Side-chain substitutions in a minibinder against an Acinetobacter DUF1795 protein

The target was a DUF1795 domain-containing protein from Acinetobacter, represented by a sequence that may be a single domain of it: MKKYELEISYPHQEEDEAEQLGSLSAEEILSTFKSINWQQLRILQLQMQAAITTFTVTDSDTEQSIQITLNELAPSGQLEFRLESDIEVEAQHKILGLFSLKNKDYVSFRSLTMSQVQQYLMTFLNEDLDSLKTQYQSGHSVSPISAASKA

Its binding site spread across several strands, their neighbouring loops and one helix, and mixed charged and polar side chains with exposed hydrophobic ones.

The starting design was a helical minibinder of 94 residues: SALAEAERAFREEFAAAVRELQEVGFGGYSFEDAQDALYVLGRPRADATPSPKRAEFRALAEEAFGITPEQRELLREHWRRFWERVQPYVEAVQ

A model of the two together, with the target as the first chain:
């Protein structure tokens, strides 16, 4: 049975204690993600100068991770997420005069809705990294790592 | 509402901070790249026990952006200024 490690970090300065939720199945991880009151956490992030909420899933076999974060900069009443990862893609060539120091490129997405972020989470939990890489390389989402290559 | 107003101020002041950052050391960065750098790397380490994975992802971001020590200081300074500007709006939500 495929297992993942889950870590959740909350923005509370006094420690809502980052939880190492241990070895979980894909279904347990998705259920946990859905159970979080993201609207309440968004308000908390606005009120505090703390670390952002992070939801980090590590594949126990490959040791690759995705990290989902909540973007409190989203328009009022809307949930917006970022997804970062250590899933490496072919590095982009240096671009003269803009940012010549990109050494590596990683799958990442921004401006994800709740539905979109759940779909990408499920894709990772289905071990379909090729789909994640293809979506990233096609430019359907923008990240700081790939912003210069956007058409 | 006070919440909606705080959310709007948050976005507007953050964008202003990004533009200031572009003028003083991030001029070679697009607005979006500077915004992401500030958002990801500018936050103070406010919690006493930061997540190891969060620290790892911050290191990956610094590597990807090629952040110099001077640029890291600029990100932290501009985050602090941004936060000070939004404080009145944040307090109104309570």
């Amino acid at each position: 049975m495929k297992k993942y490690e889950l870590e959740i970090s909350y923005p509370h300065q006094e420690e809502d204690e980052a939880e190492q939720l241990g070895s979980l199945s894909a279904e347990e991880i998705l259920s946990t993600f859905k159970s979080i009151n993201w609207q309440q956490l968004r308000i908390l992030q606005l009120q505090m100068q703390a670390a952002i909420t992070t939801f980090t899933v590590t594949d126990s076999d490959t040791e690759q991770s995705i990290q989902i974060t909540l973007n409190e900069l989203a328009p009022s009443g809307q949930l917006e997420f970022r997804l970062e990862s250590d899933i490496e893609v072919e590095a982009q060539h240096k671009i003269l005069g803009l940012f010549s120091l990109k050494n590596k490129d990683y799958v990442s997405f921004r401006s994800l809705t709740m539905s979109q972020v759940q779909q990408y989470l499920m894709t990772f939990l289905n071990e379909d990294l090729d789909s994640l890489k293809t979506q990233y390389q096609s430019g359907h989402s923008v990240s700081p790592i790939s912003a210069a290559s956007k058409a | 509402s006070a919440l909606a107003e705080a959310e709007r101020a948050f976005r507007e002041e953050f964008a202003a901070a990004v533009r200031e950052l572009q003028e003083v050391g991030f001029g070679g960065y697009s607005f979006e790249d500077a915004q992401d750098a500030l958002y990801v790397l500018g936050r103070p380490r406010a919690d006493a026990t930061p997540s190891p994975k969060r620290a790892e992802f911050r290191a990956l971001a610094e590597e990807a952006f090629g952040i110099t020590p001077e640029q890291r200081e600029l990100l932290r300074e501009h985050w602090r200024r941004f936060w000070e500007r939004v404080q009145p709006y944040v307090e109104a939500v309570q």

None of the binders was made or assayed, and all structures and binding effects were computed. In each round a script applied one or two substitutions to the working design, the best up to that point, and they were carried forward only if predicted binding improved.

Round 1 introduced V24T in the binder's first helix, where Val24 had no stable contact with the target. Predicted binding was improved, and the substitution was kept. Thr24 made no lasting contact either, so the effect was probably indirect. Elsewhere, binder Arg11 gained a hydrogen bond to the backbone of target Pro75 and binder Tyr29 reached target Leu96, while binder Glu7 parted from target Ser76.

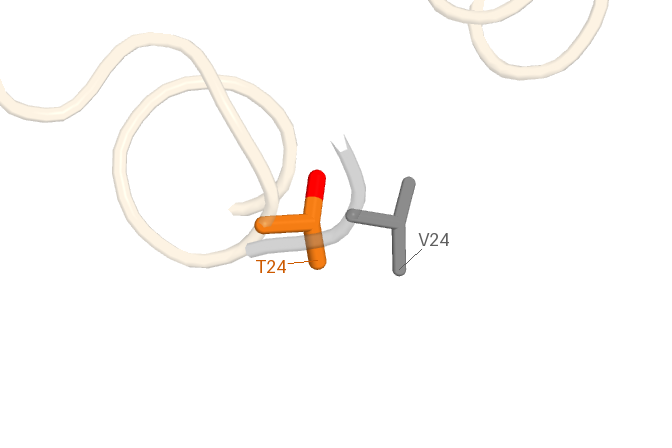
V24T, with the old side chain in gray and the new in orange; target residues, blue in the close-ups, are too distant to appear here. In every panel, a dashed line is a polar contact in that particular model; some don't hold up in repeat predictions, and the text doesn't count them.

Round 2 combined F14V and K53L. Phe14, in the first helix, had rested on target Leu73, and Lys53, in the third, on target Thr56. The variant was predicted to bind much more weakly. Val14 no longer reached the target, whereas Leu53 lay against target Glu7 and Thr56. The binder shifted, and its first helix lost contacts with target Arg42, Ile43 and Leu46. Removing the aromatic ring from Leu73 may have loosened that helix, although the loss of the lysine could also have contributed.

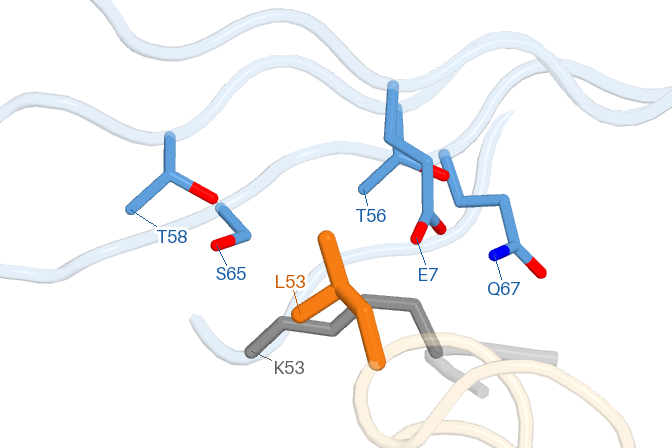
K53L beside target Glu7, Thr56, Thr58, Ser65 and Gln67.

In round 3, E7R was paired with D36E. Binder Glu7 had formed a salt bridge with target Arg42 and touched Leu46, while Asp36, in the second helix, had formed salt bridges with target Arg82 and Arg110. The predicted effect was strongly negative. In a shifted pose, the new Arg7 faced the like charge of Arg42. Glu36 kept its bridges but came close to target Glu84. Charge repulsion at either position was a plausible cause, and the two could not be separated.

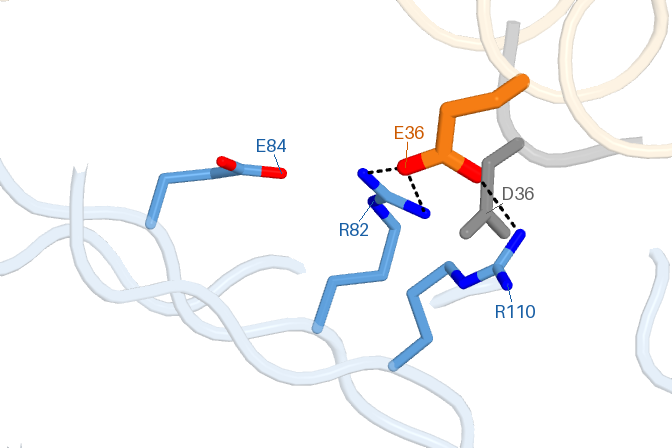
D36E with target Arg82, Glu84 and Arg110.

Round 4 tested R11A and Y39L. Binder Arg11 had lain along target Ala74, Pro75 and Gly77. Tyr39, in the second helix, had contacted target Asn71, Leu73 and Arg82, with hydrogen bonds to Glu72 and the backbone of Leu70. This variant was predicted to bind more tightly and became the working design. Ala11 retained only Pro75, and Leu39 only Asn71, but the binder resettled so that its Val40 met target Arg82 and its Arg43 donated a hydrogen bond to the backbone of target Ala51. The smaller side chains may together have allowed a better overall fit that outweighed the bonds given up.

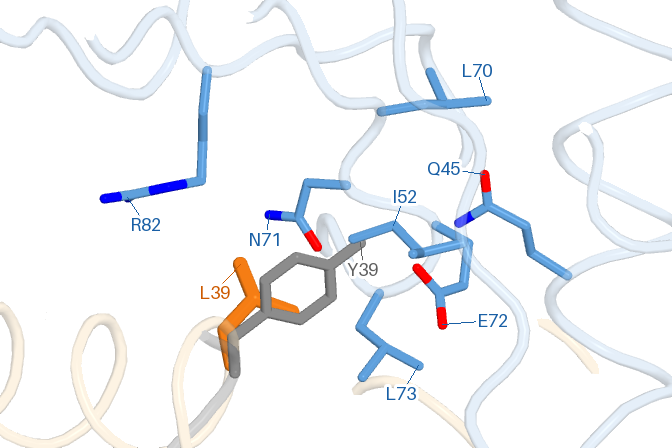
Y39L among target residues including Leu70, Asn71, Glu72, Leu73 and Arg82.

Round 5 brought R43M together with W83Y. Arg43, in the loop after the second helix, had paired with target Glu72 and leaned on Ile52, besides bonding to Ala51. Trp83, in the fourth helix, had covered target Gln47, Met48 and Gln49. Predicted binding was greatly reduced. Met43 kept only the Ile52 contact, and Tyr83 touched Gln49 and hydrogen-bonded to its backbone. Binder Pro44 also left target Gln49 and Ala50. Methionine could not replace the arginine's polar interactions, a likely explanation that this pair alone could not establish.

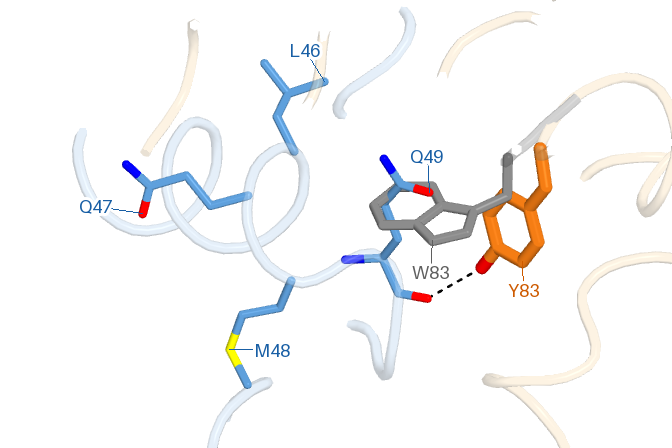
W83Y next to target Leu46, Gln47, Met48 and Gln49.

Round 6 applied R43L alone, replacing the same arginine that engaged target Ala51, Ile52 and Glu72. The result was a large reduction in predicted binding. Leu43 made nonpolar contact with target Ala50 and Ile52, but the salt bridge and backbone hydrogen bond disappeared and the pose moved. Both leucine and methionine had preserved contact with Ile52, which suggested that the position depended on arginine's charge and hydrogen bonding more than on hydrophobic bulk.

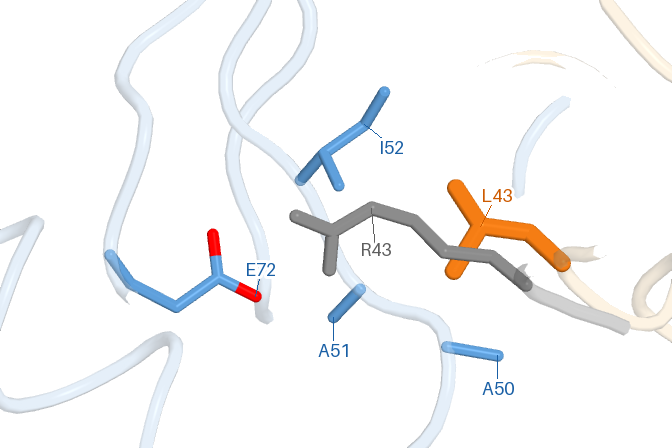
R43L with target Ala50, Ala51, Ile52 and Glu72.

The substitutions in round 7 were A37L and F65N. Ala37, in the second helix, had no persistent target contact, and Phe65, in the third, had rested against target Ile145. The predicted effect was positive, and both were carried forward. Neither new side chain engaged the target steadily. However, binder Pro50 now met target Ser9, and binder Ser51 and Arg54 reached target Gln67, the serine through a hydrogen bond. The gain may have come from better seating of this segment on the target's strands, though neither substitution could be credited individually.

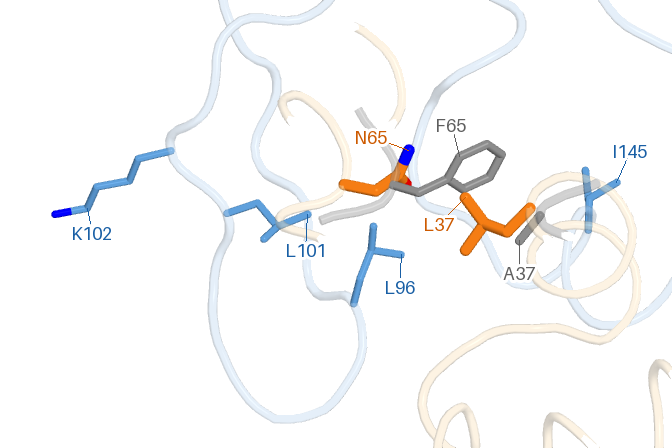
F65N and A37L, with target Leu96, Leu101, Lys102 and Ile145.

Round 8 altered two binder loop positions through A48L and G66Y. Ala48 had only grazed target Glu15, and Gly66 had no regular partner. The design was predicted to bind more weakly. Leu48 found no stable contact, while Tyr66 lay against target Asn103 and hydrogen-bonded to the backbone of Lys102. These contacts did not explain the decline. One possibility was that the loop needed a backbone conformation more accessible to glycine.

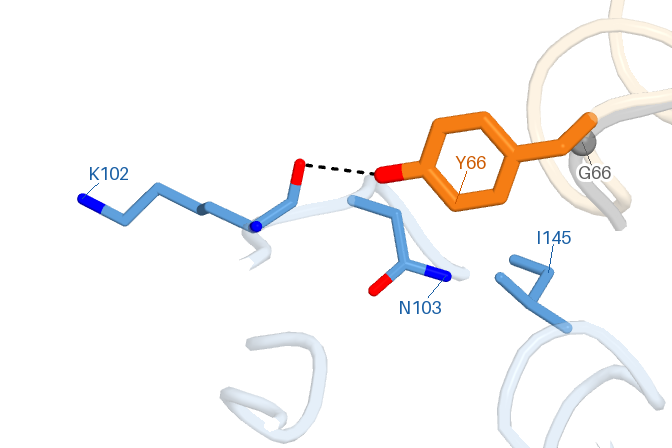
G66Y near target Lys102, Asn103 and Ile145.

In round 9 the changes were T49V and V90I. Thr49, in the binder's loop between the second and third helices, had brushed target Glu15, and Val90, in the fourth helix, had sat against target Gln47. Predicted binding was reduced. Val49 held no contact, Ile90 only skimmed target Leu46 and Gln47, and binder Trp83 lost Gln47. The larger isoleucine may have disturbed the fit of the fourth helix, or the loop may have needed a polar side chain.

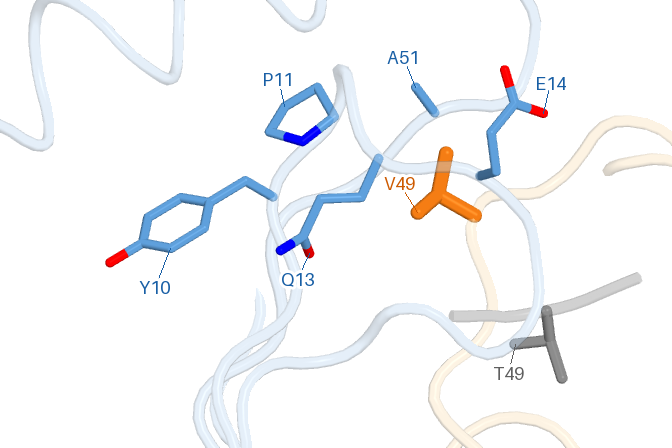
T49V, with the old binder overlaid on the new pose, near target Tyr10, Pro11, Gln13, Glu14 and Ala51.

Round 10 introduced A48Y and T49H at the adjacent loop positions that had each made marginal contact with target Glu15. Predicted binding was essentially unchanged, so the working design stood. Tyr48 settled on Glu15, and His49 contacted target Ala51 and Thr54 and hydrogen-bonded to the backbone of Ile52. Binder Pro50 also gained contacts, but binder Lys53 lost target Ser65 and its salt bridge to Asp86, and binder Arg54 left target Gln67. Gains in the loop appeared to be offset by losses in the third helix.

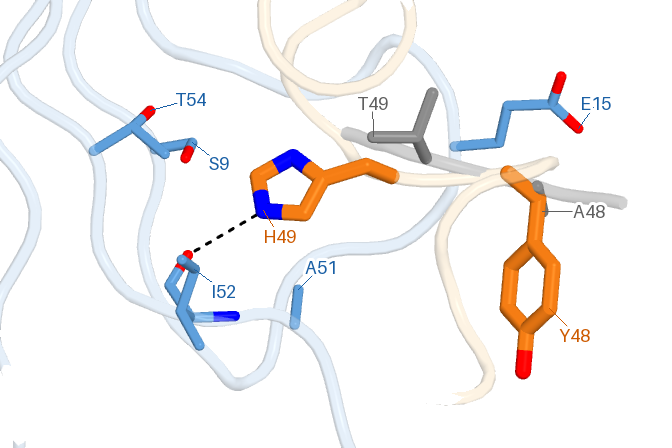
T49H and A48Y with target Ser9, Glu15, Ala51, Ile52 and Thr54.

Round 11 combined V40D and W83I. Val40, in the second helix, had lightly touched target Arg82 and Glu84, and binder Trp83 had spanned target Gln47 to Gln49. The pair had a negative predicted effect. Asp40 gained a salt bridge to Arg82 but also sat near the negative Glu84, and Ile83 kept only Gln49. Repulsion may have cancelled the value of the new bridge, although a cost from the branched isoleucine could not be excluded.

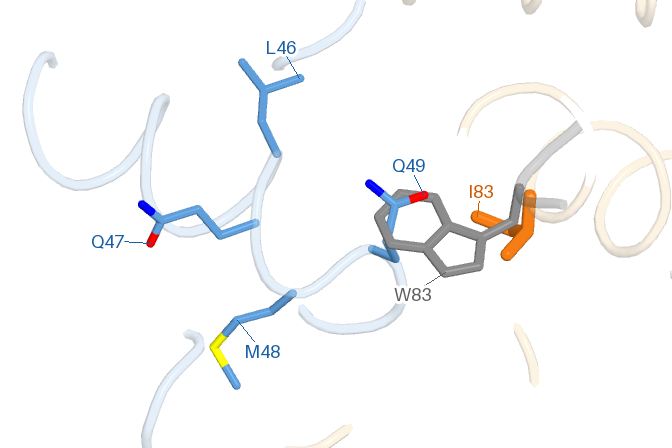
W83I beside target Leu46, Gln47, Met48 and Gln49.

Round 12 paired D36E with E63S. Binder Asp36 had bridged target Arg82 and Arg110, while Glu63, in the third helix, had been at the edge of contact with target Lys104 and Tyr106. Weaker binding was predicted. The binder adopted a different pose, in which neither new residue held on to the target. Both variants containing Glu36 had lost ground, consistent with a preference for the shorter aspartate, but each also carried another substitution.

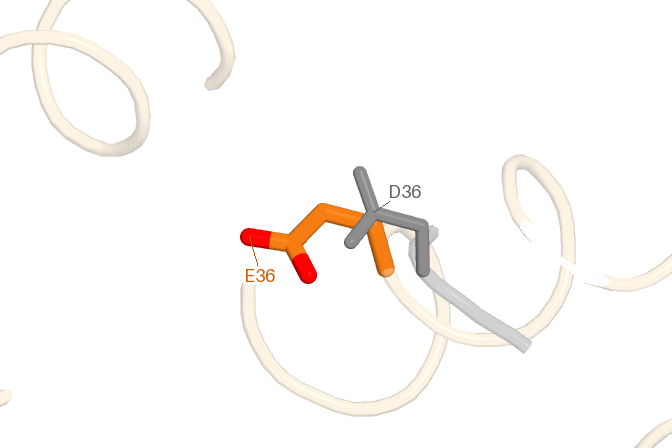
D36E, with the old binder overlaid on the new pose and no target residue near enough to be drawn.

In round 13, D36L alone replaced the aspartate that paired with target Arg82 and Arg110. Predicted binding was reduced. Leu36 still lay against both arginines but could not form salt bridges, and the binder also lost contacts with target Ser9, Ser65 and Gln67. This single substitution suggested that the negative charge mattered beyond simply filling the space.

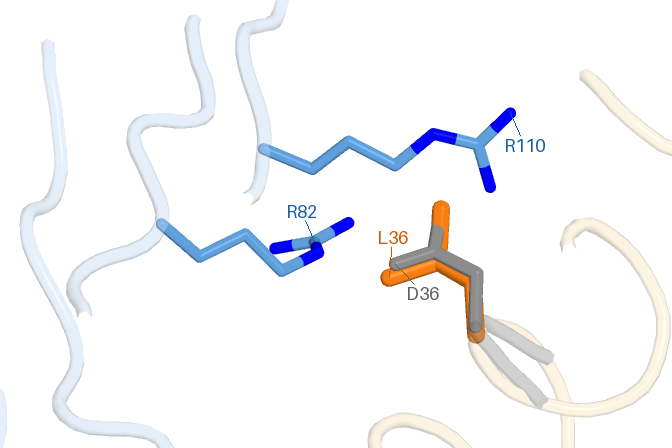
D36L with target Arg82 and Arg110.

Round 14 examined W83Q, removing the binder's indole ring from target Gln47, Met48 and Gln49. The predicted effect was about neutral, and the substitution was not adopted. Gln83 gave up that packing and formed a hydrogen bond to the backbone of Gln49, which may have compensated. Tryptophan therefore seemed dispensable, making the accompanying substitutions the likelier causes in rounds 5 and 11, although tyrosine and isoleucine were never tried there alone.

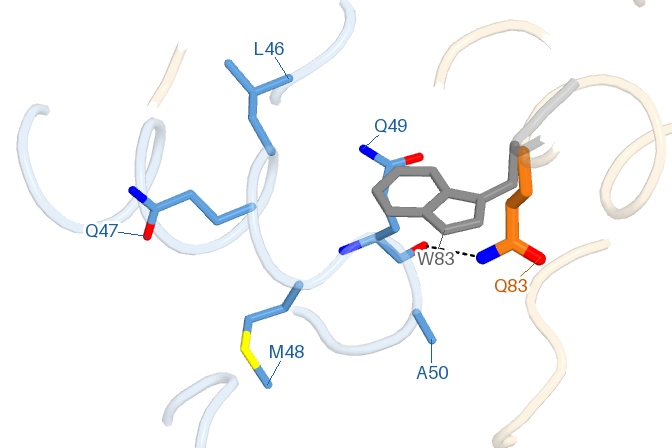
W83Q alongside target Leu46, Gln47, Met48, Gln49 and Ala50.

Round 15 tested L39Y and E63R. Binder Leu39 had rested on target Asn71, and binder Glu63 had lain just within reach of target Lys104 and Tyr106. The variant was predicted to bind more weakly. Tyr39 recovered its original contacts, including the hydrogen bonds to target Leu70 and Glu72, while Arg63 had no stable partner and binder Glu32 lost a backbone hydrogen bond to target Arg110. Together with round 4, this was consistent with leucine fitting better. Equally, both variants that removed Glu63 had declined, so an acid near Lys104 may have been useful.

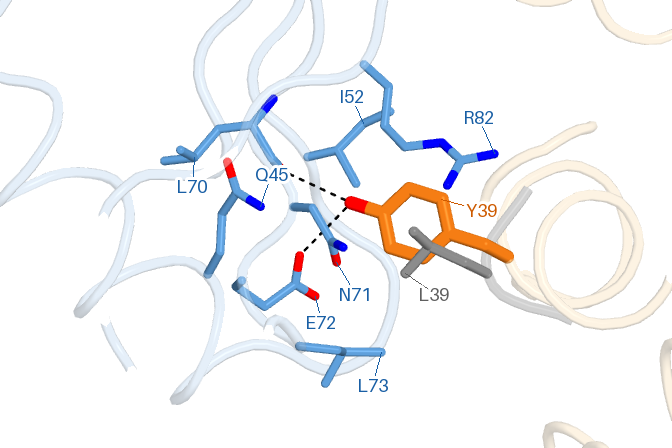
L39Y among target residues including Leu70, Asn71, Glu72, Leu73 and Arg82.

The best design overall was that of round 7, carrying R11A, V24T, A37L, Y39L and F65N. It was predicted to bind much more tightly than the starting design, and its interface was modelled with confidence. Its sequence was: SALAEAERAFAEEFAAAVRELQETGFGGYSFEDAQDLLLVLGRPRADATPSPKRAEFRALAEEANGITPEQRELLREHWRRFWERVQPYVEAVQ

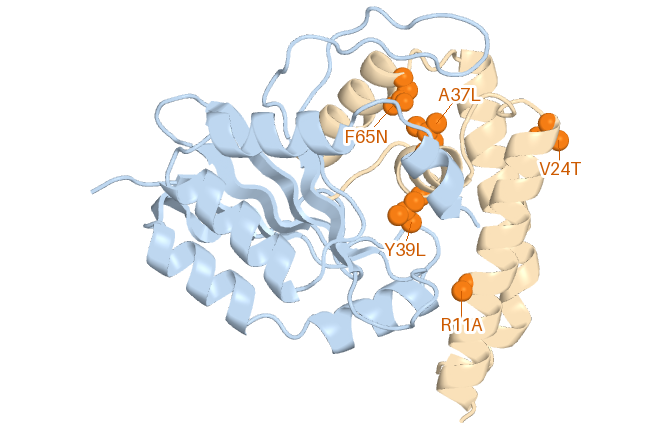
The final complex, with the target in pale blue, the binder in pale orange and side chains that differ from the start as orange spheres.

Taken together, the predictions favored a binder whose charges complemented the site. The clearest preferences were arginine at binder position 43, engaging target Glu72 and the Ala51 backbone, and aspartate at 36, bridging target Arg82 and Arg110. Paired substitutions gave less direct support for binder Glu7 opposite target Arg42, binder Phe14 on target Leu73 and binder Lys53 near target Asp86. In the final model, binder Phe10, Trp79 and Phe82 also gathered around Leu73, and binder Phe57 and Leu60 covered the region around Asp86, although none of these was varied.

The predictions also favored alanine at binder position 11 together with leucine at 39, threonine at 24, and leucine at 37 together with asparagine at 65, the last three without steady target contact. Position 83 accepted either tryptophan or glutamine. The changes to avoid were hydrophobic replacements for binder Arg43 or Asp36 and, less certainly, a longer acid at 36 or like charges beside target Arg42 and Glu84. Added local contacts did not reliably improve predicted binding, and their value seemed to depend on how the rest of the binder sat on the target.